# Minibinder design against an MmcQ/YjbR family DNA-binding protein

The target is an MmcQ/YjbR family DNA-binding protein from Bacillota.

Target sequence: MKKEEIFEYVQKQYGTIPEYLWSKLPDSAVLRHKNGKWYAVIMTVEKSKLGLEGNDLVDIMDVKCDPEMTSMIIQTYGFLPGYHMNKRHWITILLDGSFSEAKILDFLDMSYDLIDGAGRKEENVSGLQ

Starting minibinder: MKNLTKEELAKEIVDMIEDGDDDPLEFFEAAVGLDKDQLKEIKKLVKKLPKEETIEAIKKMLQ

The predicted pose of the binder on its target:
């Protein structure tokens, strides 16, 4: 699944528009819940910065994950400790074609649900999403 | 698609710390050059100072 397809999905499913917060990281797209919290970050990164072999660029997706699941799943190819994120609560998923679209979206939806349930902020009184 | 100003970045950092959702703070080491000691200092300032004073202190660190 390509990152552009992920952006289309979250716009339709959650109303999310990617945010590019930093000039030094122009390819780092933040996906933010209405409550102000991040539920994903999509980036293009050199494999060497991830501890992988080669100089090739790879797209990655950071998502929030249950800490017990995080410690187990990073032992599987295509999952890494959360890049630039808290590594107890976040994982990095390689968008290199190893995972089906359905599996990528399952992790994305899981992260959204964790963030939706974790907030103690009051939502906007409008009630629209 | 706009990059945030230093003031907007400082507000984002303060809001994350005040909301108890500071998981993304490591991103700011890579993105704006704040190191771990500066991030620890920022967390202390959020607890001690009013929001506007904390924002100004962070903006000076970003220079």
């Amino acid at each position: 699944m390509k990152k552009e397809e992920i952006f289309e999905y979250v716009q339709k499913q959650y109303g999310t528009i990617p945010e590019y917060l930093w000039s030094k990281l122009p390819d780092s797209a933040v996906l933010r819940h209405k409550n102000g919290k991040w539920y994903a970050v999509i980036m293009t990164v050199e494999k060497s910065k991830l501890g992988l072999e080669g100089n090739d660029l790879v797209d990655i997706m950071d998502v929030k994950c249950d800490p017990e699941m995080t410690s187990m799943i990073i032992q599987t190819y295509g999952f890494l400790p959360g890049y630039h994120m808290n590594k107890r609560h976040w994982i990095t998923i390689l968008l290199d074609g190893s995972f089906s679209e359905a599996k990528i979206l399952d992790f994305l939806d899981m992260s959204y649900d964790l963030i939706d349930g974790a907030g103690r902020k009051e939502e906007n009184v409008s009630g629209l999403q | 698609m706009k990059n945030l100003t230093k003031e907007e970045l400082a507000k984002e950092i303060v809001d994350m710390i005040e909301d108890g959702d500071d998981d993304p703070l490591e991103f700011f080491e890579a993105a704006v050059g704040l190191d771990k000691d500066q991030l620890k200092e920022i967390k202390k300032l959020v607890k001690k100072l009013p929001k506007e004073e904390t924002i100004e202190a962070i903006k000076k660190m970003l220079q």

Structures and binding changes alike are a model's predictions for each variant, not measurements.

## Step 1: P24A, F27I, D35T

P24A and F27I alter binder helix 2, and D35T a loop. The starting design has no reliably modelled contacts. Together, the substitutions give an improved predicted affinity, and this variant becomes the template, the best design so far and the base for further substitutions.

A24 rests against target W38. I27 meets target W22, L25, W38 and H84, and forms a backbone hydrogen bond with H84. T35 makes no lasting contact. The helix 2 pair probably suits this largely aromatic surface, though neither substitution is isolated.

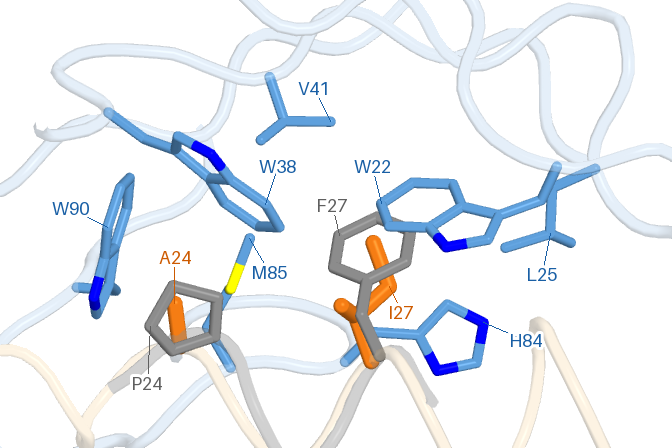
F27I and P24A (old side chains gray, new orange) near target W22, L25, W38 and H84 (blue). In every panel, a dashed line is a polar contact in that particular model; the description keeps to bonds found in a majority of the models.

## Step 2: N3K, A24V, I27F

N3K replaces a binder loop residue that touches target W22 and S23 and hydrogen-bonds to the Y20 backbone. A24V and I27F enlarge two residues facing target W38. Against the template, the variant loses on predicted affinity.

K3 keeps only target S23. V24 and F27 reach additional target residues, including M85, but binder A31 leaves target L25. The extra bulk may shift helix 2 into a poorer fit.

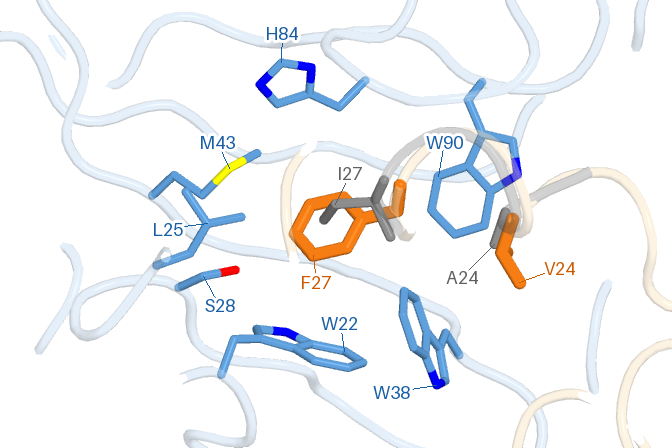
I27F and A24V near target W22, L25, W38, M43, H84 and W90.

## Step 3: F28V

F28V shrinks a helix 2 residue lying against target W22 and W38. Built from the template, this variant is predicted to be the weaker binder.

V28 only grazes W22, and binder N3 and L4 lose their hydrogen bonds to the target backbone. Valine seems too short to span both tryptophans.

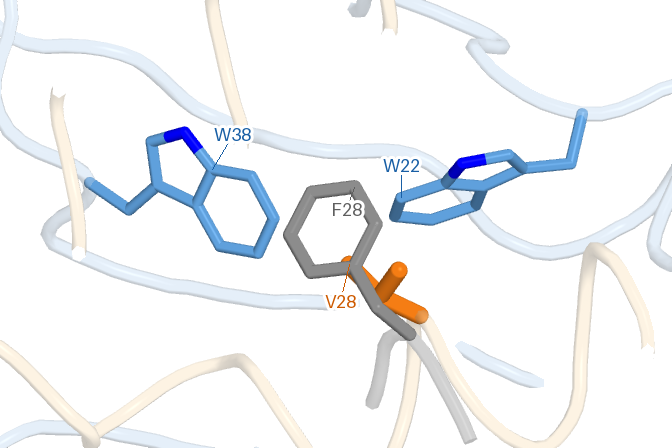
F28V beside target W22 and W38.

## Step 4: A24V, I27F, A30E

A24V and I27F again enlarge the binder residues at target W38, while A30E puts an acid where alanine touches target H84. Predicted binding deteriorates sharply.

The binder can no longer be placed reliably. Since the same pair still docks in step 2, E30 may add to the damage, though that variant also carries N3K.

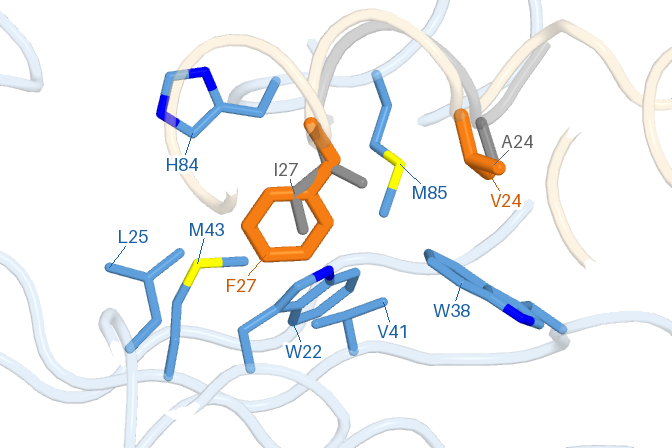
I27F and A24V near target W22, W38, H84 and M85.

## Step 5: M16A, F28Y

M16A trims a helix 1 contact with target W38, and F28Y adds a hydroxyl to the binder ring against target W22 and W38. Introduced together, they severely compromise predicted affinity.

No dependable binding mode emerges. Lost packing or a poorly accommodated hydroxyl could be responsible.

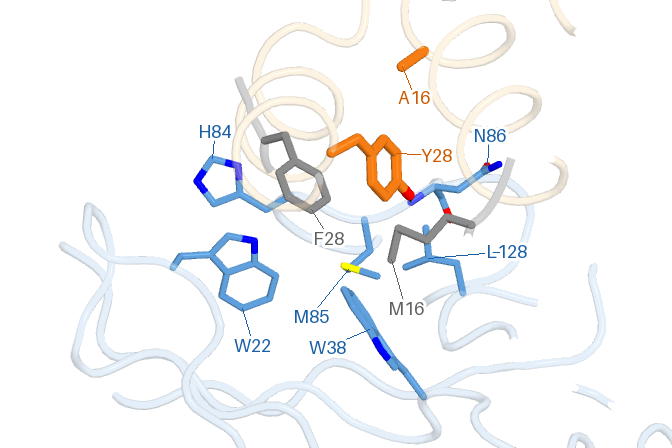
F28Y and M16A near target W22 and W38.

## Step 6: A24P, E26L, I27F

A24P and I27F restore the starting residues opposite target W38, and E26L replaces a glutamate touching target M85. Against the template, the variant loses heavily on predicted affinity.

Its placement is uncertain, like that of the starting design. This suggests that the helix 2 substitutions matter in step 1, although E26L clouds the comparison.

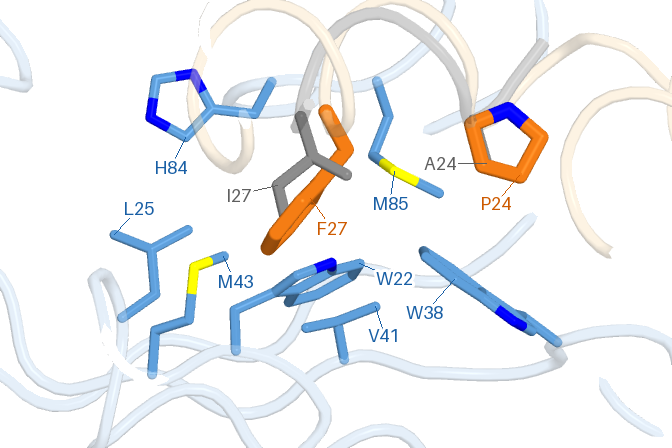
I27F and A24P near target W22, W38, H84 and M85.

## Step 7: E12K, D19G

In binder helix 1, E12K reverses a charge that pairs with target R32 and hydrogen-bonds to W38. D19G removes a side chain that brushes target K37. The resulting variant is expected to bind more weakly than the template.

Its contacts cannot be assigned with confidence. Lysine plausibly repels R32, and glycine may loosen the helix.

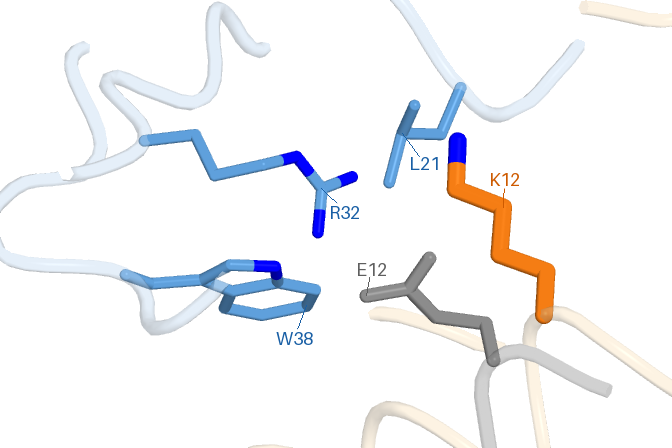
E12K, laid onto the template's pose, near target L21, R32 and W38.

## Step 8: F28L

F28L exchanges the binder ring at target W22 and W38 for an aliphatic side chain. Modelled binding deteriorates.

The model settles on no clear arrangement. Taken with F28V, this suggests that hydrophobicity is not enough, and that the tryptophans favor a broad, flat ring.

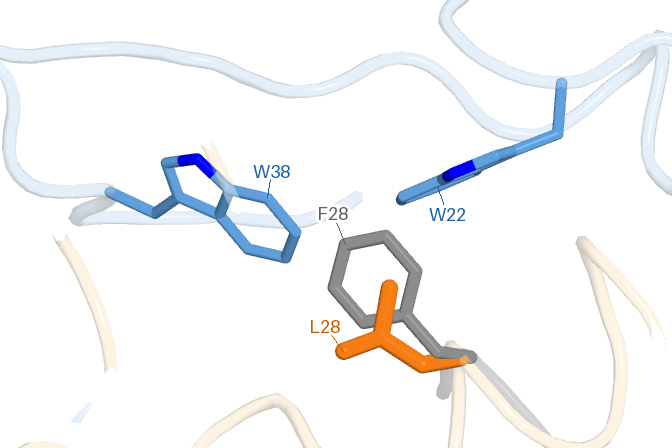
F28L beside target W22 and W38.

## Step 9: N3Q, V32E

N3Q lengthens the binder amide beside target Y20, W22 and S23. V32E charges a helix 2 position that skims target W22 and K24. With both introduced, predicted affinity is about conserved, and the template stays unchanged.

Q3 retains W22 and S23 but lacks the hydrogen bond to Y20, while E32 leans on W22. Either both positions tolerate these changes or their effects cancel.

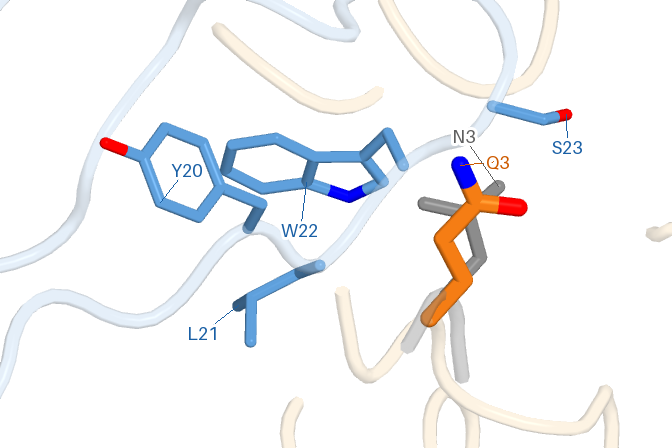
N3Q beside target Y20, L21, W22 and S23.

## Step 10: D21Q, A30V

D21Q neutralizes a binder loop residue that touches target K37 and forms a salt bridge with K64. A30V enlarges the residue at target H84. Against the template, the variant wins on predicted affinity and replaces it.

Q21 gives up the salt bridge, but contacts target K37 and W38 and hydrogen-bonds to the W38 backbone. V30 stays on H84, while binder D19 gains target K37 and binder I27 gains target M43. The new hydrogen bond may outweigh the lost charge pair, though V30 could also contribute.

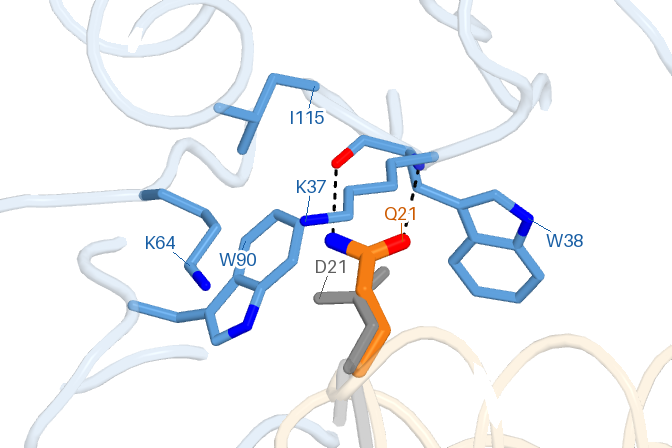
D21Q near target K37, W38 and K64.

## Step 11: N3Y, M16L, D19N

N3Y, M16L and D19N change binder residues that now touch target S23, W38 and K37, respectively. This variant is predicted to be the stronger binder and becomes the template.

Y3 spreads across target Y20, L21, W22, S23 and P26. L16 and N19 keep their predecessors' partners, and binder E12 gains packing against target L21 and W38. Tyrosine's broad coverage of the target loop is a plausible cause, but it is not tested alone.

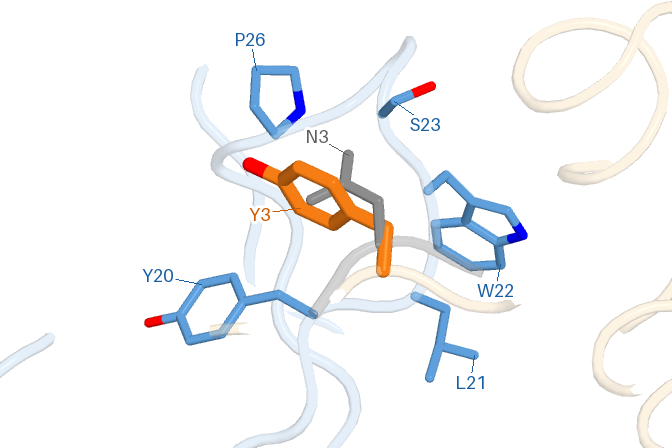
N3Y beside target Y20, L21, W22, S23 and P26.

## Step 12: L16F

L16F places a ring where the binder's leucine meets target W38. Computed binding deteriorates greatly.

F16 still touches W38, and binder A24 and V30 gain contacts. However, binder E12 loses target L21, and binder D23 loses packing and a backbone hydrogen bond with target W90. The rigid ring probably displaces the binder from its better seating.

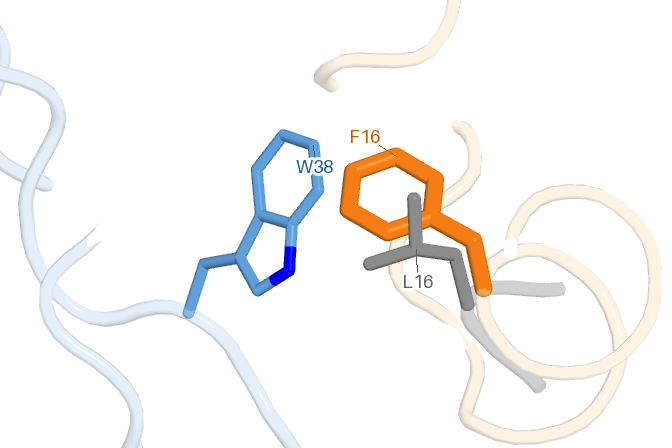
L16F beside target W38.

## Step 13: I17V, E26G, K44E

E26G removes a helix 2 side chain that lies along target H84 and M85 and pairs with K87. I17V in helix 1 and K44E in helix 3 alter residues without consistent target contacts. Together they give a badly compromised predicted affinity.

G26 only brushes H84, binder D23 loses its backbone hydrogen bond to target W90, and V17 and E44 remain off the interface. The lost salt bridge and glycine's poor helix propensity are likely causes, although the other substitutions could affect the fold.

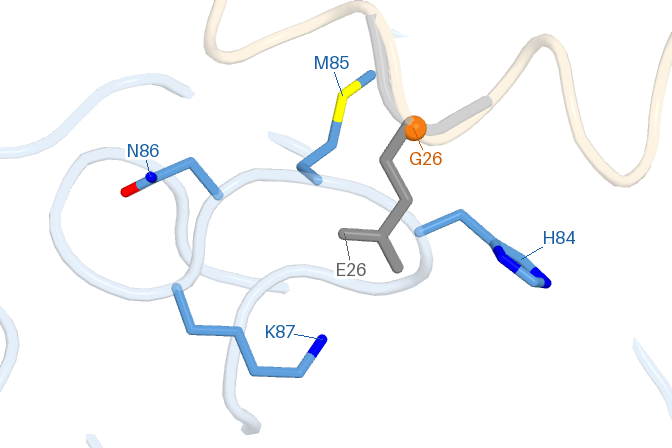
E26G near target H84, M85, N86 and K87.

## Step 14: D15Y, I27T, A31V

D15Y changes a helix 1 residue with no stable target partner. I27T puts a polar group among target W22, L25, W38, M43, H84 and M85, and A31V adds bulk against W22 and L25. The variant loses to the template on predicted affinity by a wide margin.

T27 hydrogen-bonds to the H84 backbone but keeps its packing only with W22. V31 retains both partners, and Y15 reaches target G36 and the N35 backbone. Threonine probably leaves the hydrophobic site underfilled.

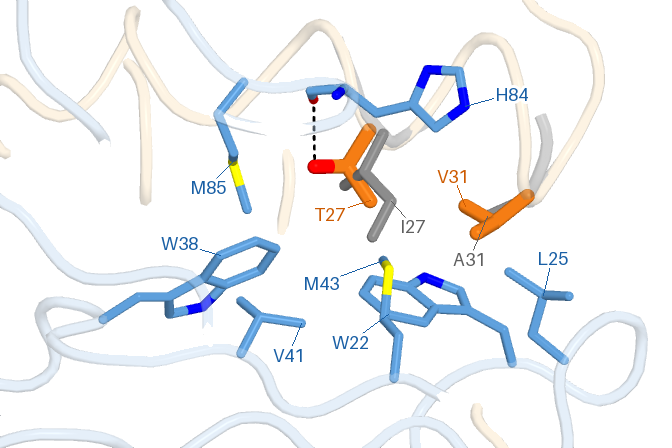
I27T and A31V near target W22, L25, W38, M43 and H84.

## Step 15: N19W, Q21W, K51E

N19W and Q21W replace binder amides touching target K37, with Q21 also lying against target W38. K51E is in helix 4, off the interface. Built from the template, the variant is predicted to be a much weaker binder.

W19 adds target G36. W21 reaches target K64 and I115 and keeps the hydrogen bond to W38, but not the packing. Binder E12 loses target L21, and binder D23 its backbone bond to target W90. As in step 12, large rings may unseat neighboring contacts.

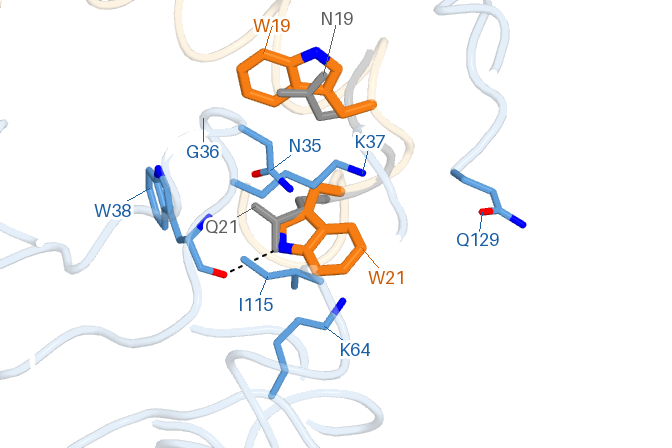
Q21W and N19W near target G36, K37, W38, K64 and I115.

## Step 16: M1S

M1S shortens the binder's first residue, which rests on target Y20. Predicted binding improves, and the variant becomes the template.

S1 has no persistent target partner, so the contacts do not explain the gain.

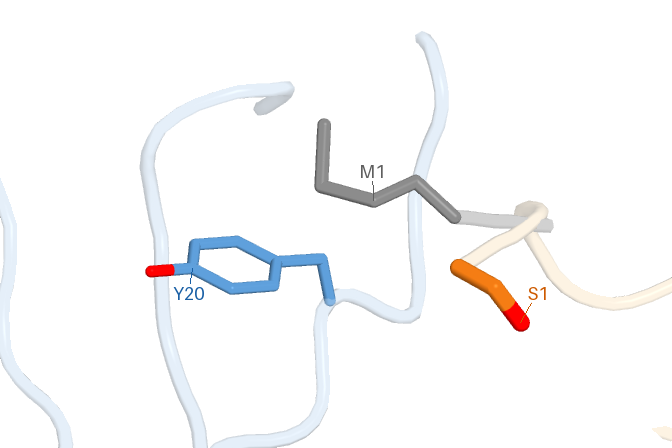
M1S near target Y20.

## Step 17: K2R, A24M, F28R

K2R changes a binder loop residue that grazes target Y20. A24M lengthens the residue against target W38, and F28R puts a charge at W22 and W38. The three substitutions severely compromise predicted affinity.

No trustworthy placement remains. Losing the phenyl ring probably contributes, as in steps 3 and 8, and methionine may crowd W38.

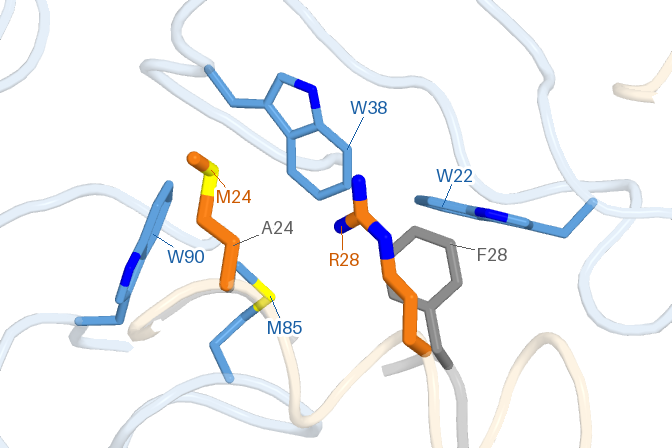
A24M and F28R near target W22, W38, M85 and W90.

## Step 18: L4K, A31R

L4K alters a binder loop residue that touches target L21 and shares a backbone hydrogen bond with it. A31R replaces the alanine against target W22 and L25. Against the template, the variant loses heavily on predicted affinity.

K4 preserves both interactions. R31 keeps L25 and hydrogen-bonds to target H84, but leaves W22. A long, charged side chain may fit poorly in this hydrophobic spot, though L4K could share the blame.

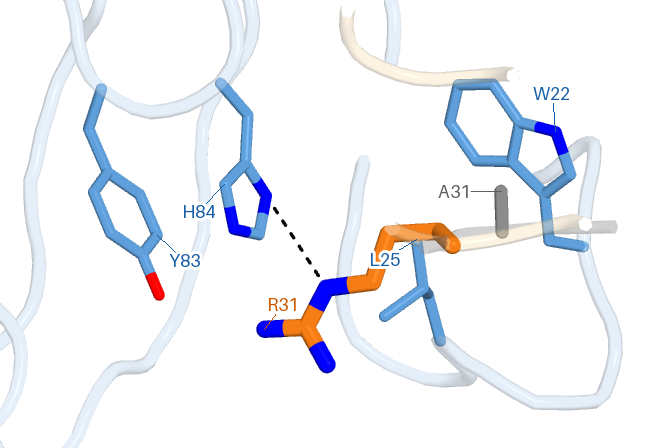
A31R near target W22, L25, Y83 and H84.

## The final design

The best design comes from step 16 and is predicted to bind far better than the start, with a confidently modelled interface. It carries M1S, N3Y, M16L, D19N, D21Q, P24A, F27I, A30V and D35T.

Final sequence: SKYLTKEELAKEIVDLIENGQDDALEIFEVAVGLTKDQLKEIKKLVKKLPKEETIEAIKKMLQ

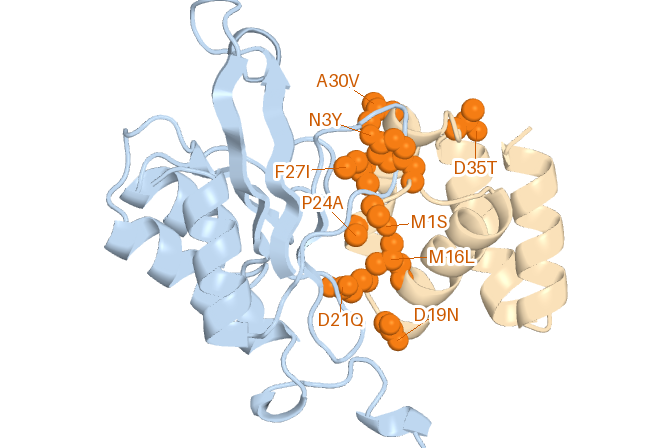
The final complex, with the target pale blue, the binder pale orange and side chains that differ from the start as orange spheres.

## What this target wants from a binder

The predictions favor closely sized hydrophobic side chains around target W22 and W38: isoleucine at binder position 27, phenylalanine at 28, leucine at 16 and alanines at 24 and 31. Single substitutions support the choices at 16 and 28, while the others rest on combined changes.

Around this core, they favor acids at binder positions 12, 23 and 26, paired with target R32, K64 and K87, although D23 is never varied. The preferred design also has glutamine at 21 for the target W38 backbone, tyrosine at 3 across the target's Y20 to P26 loop, and valine at 30 against target H84.

The predictions argue against replacing binder F28, putting bulky rings at 16, 19, 21 or 27, placing polar or charged groups at 27 or 31, and removing the acids at 12 or 26. Extra contacts appear to help little when they cost the existing fit.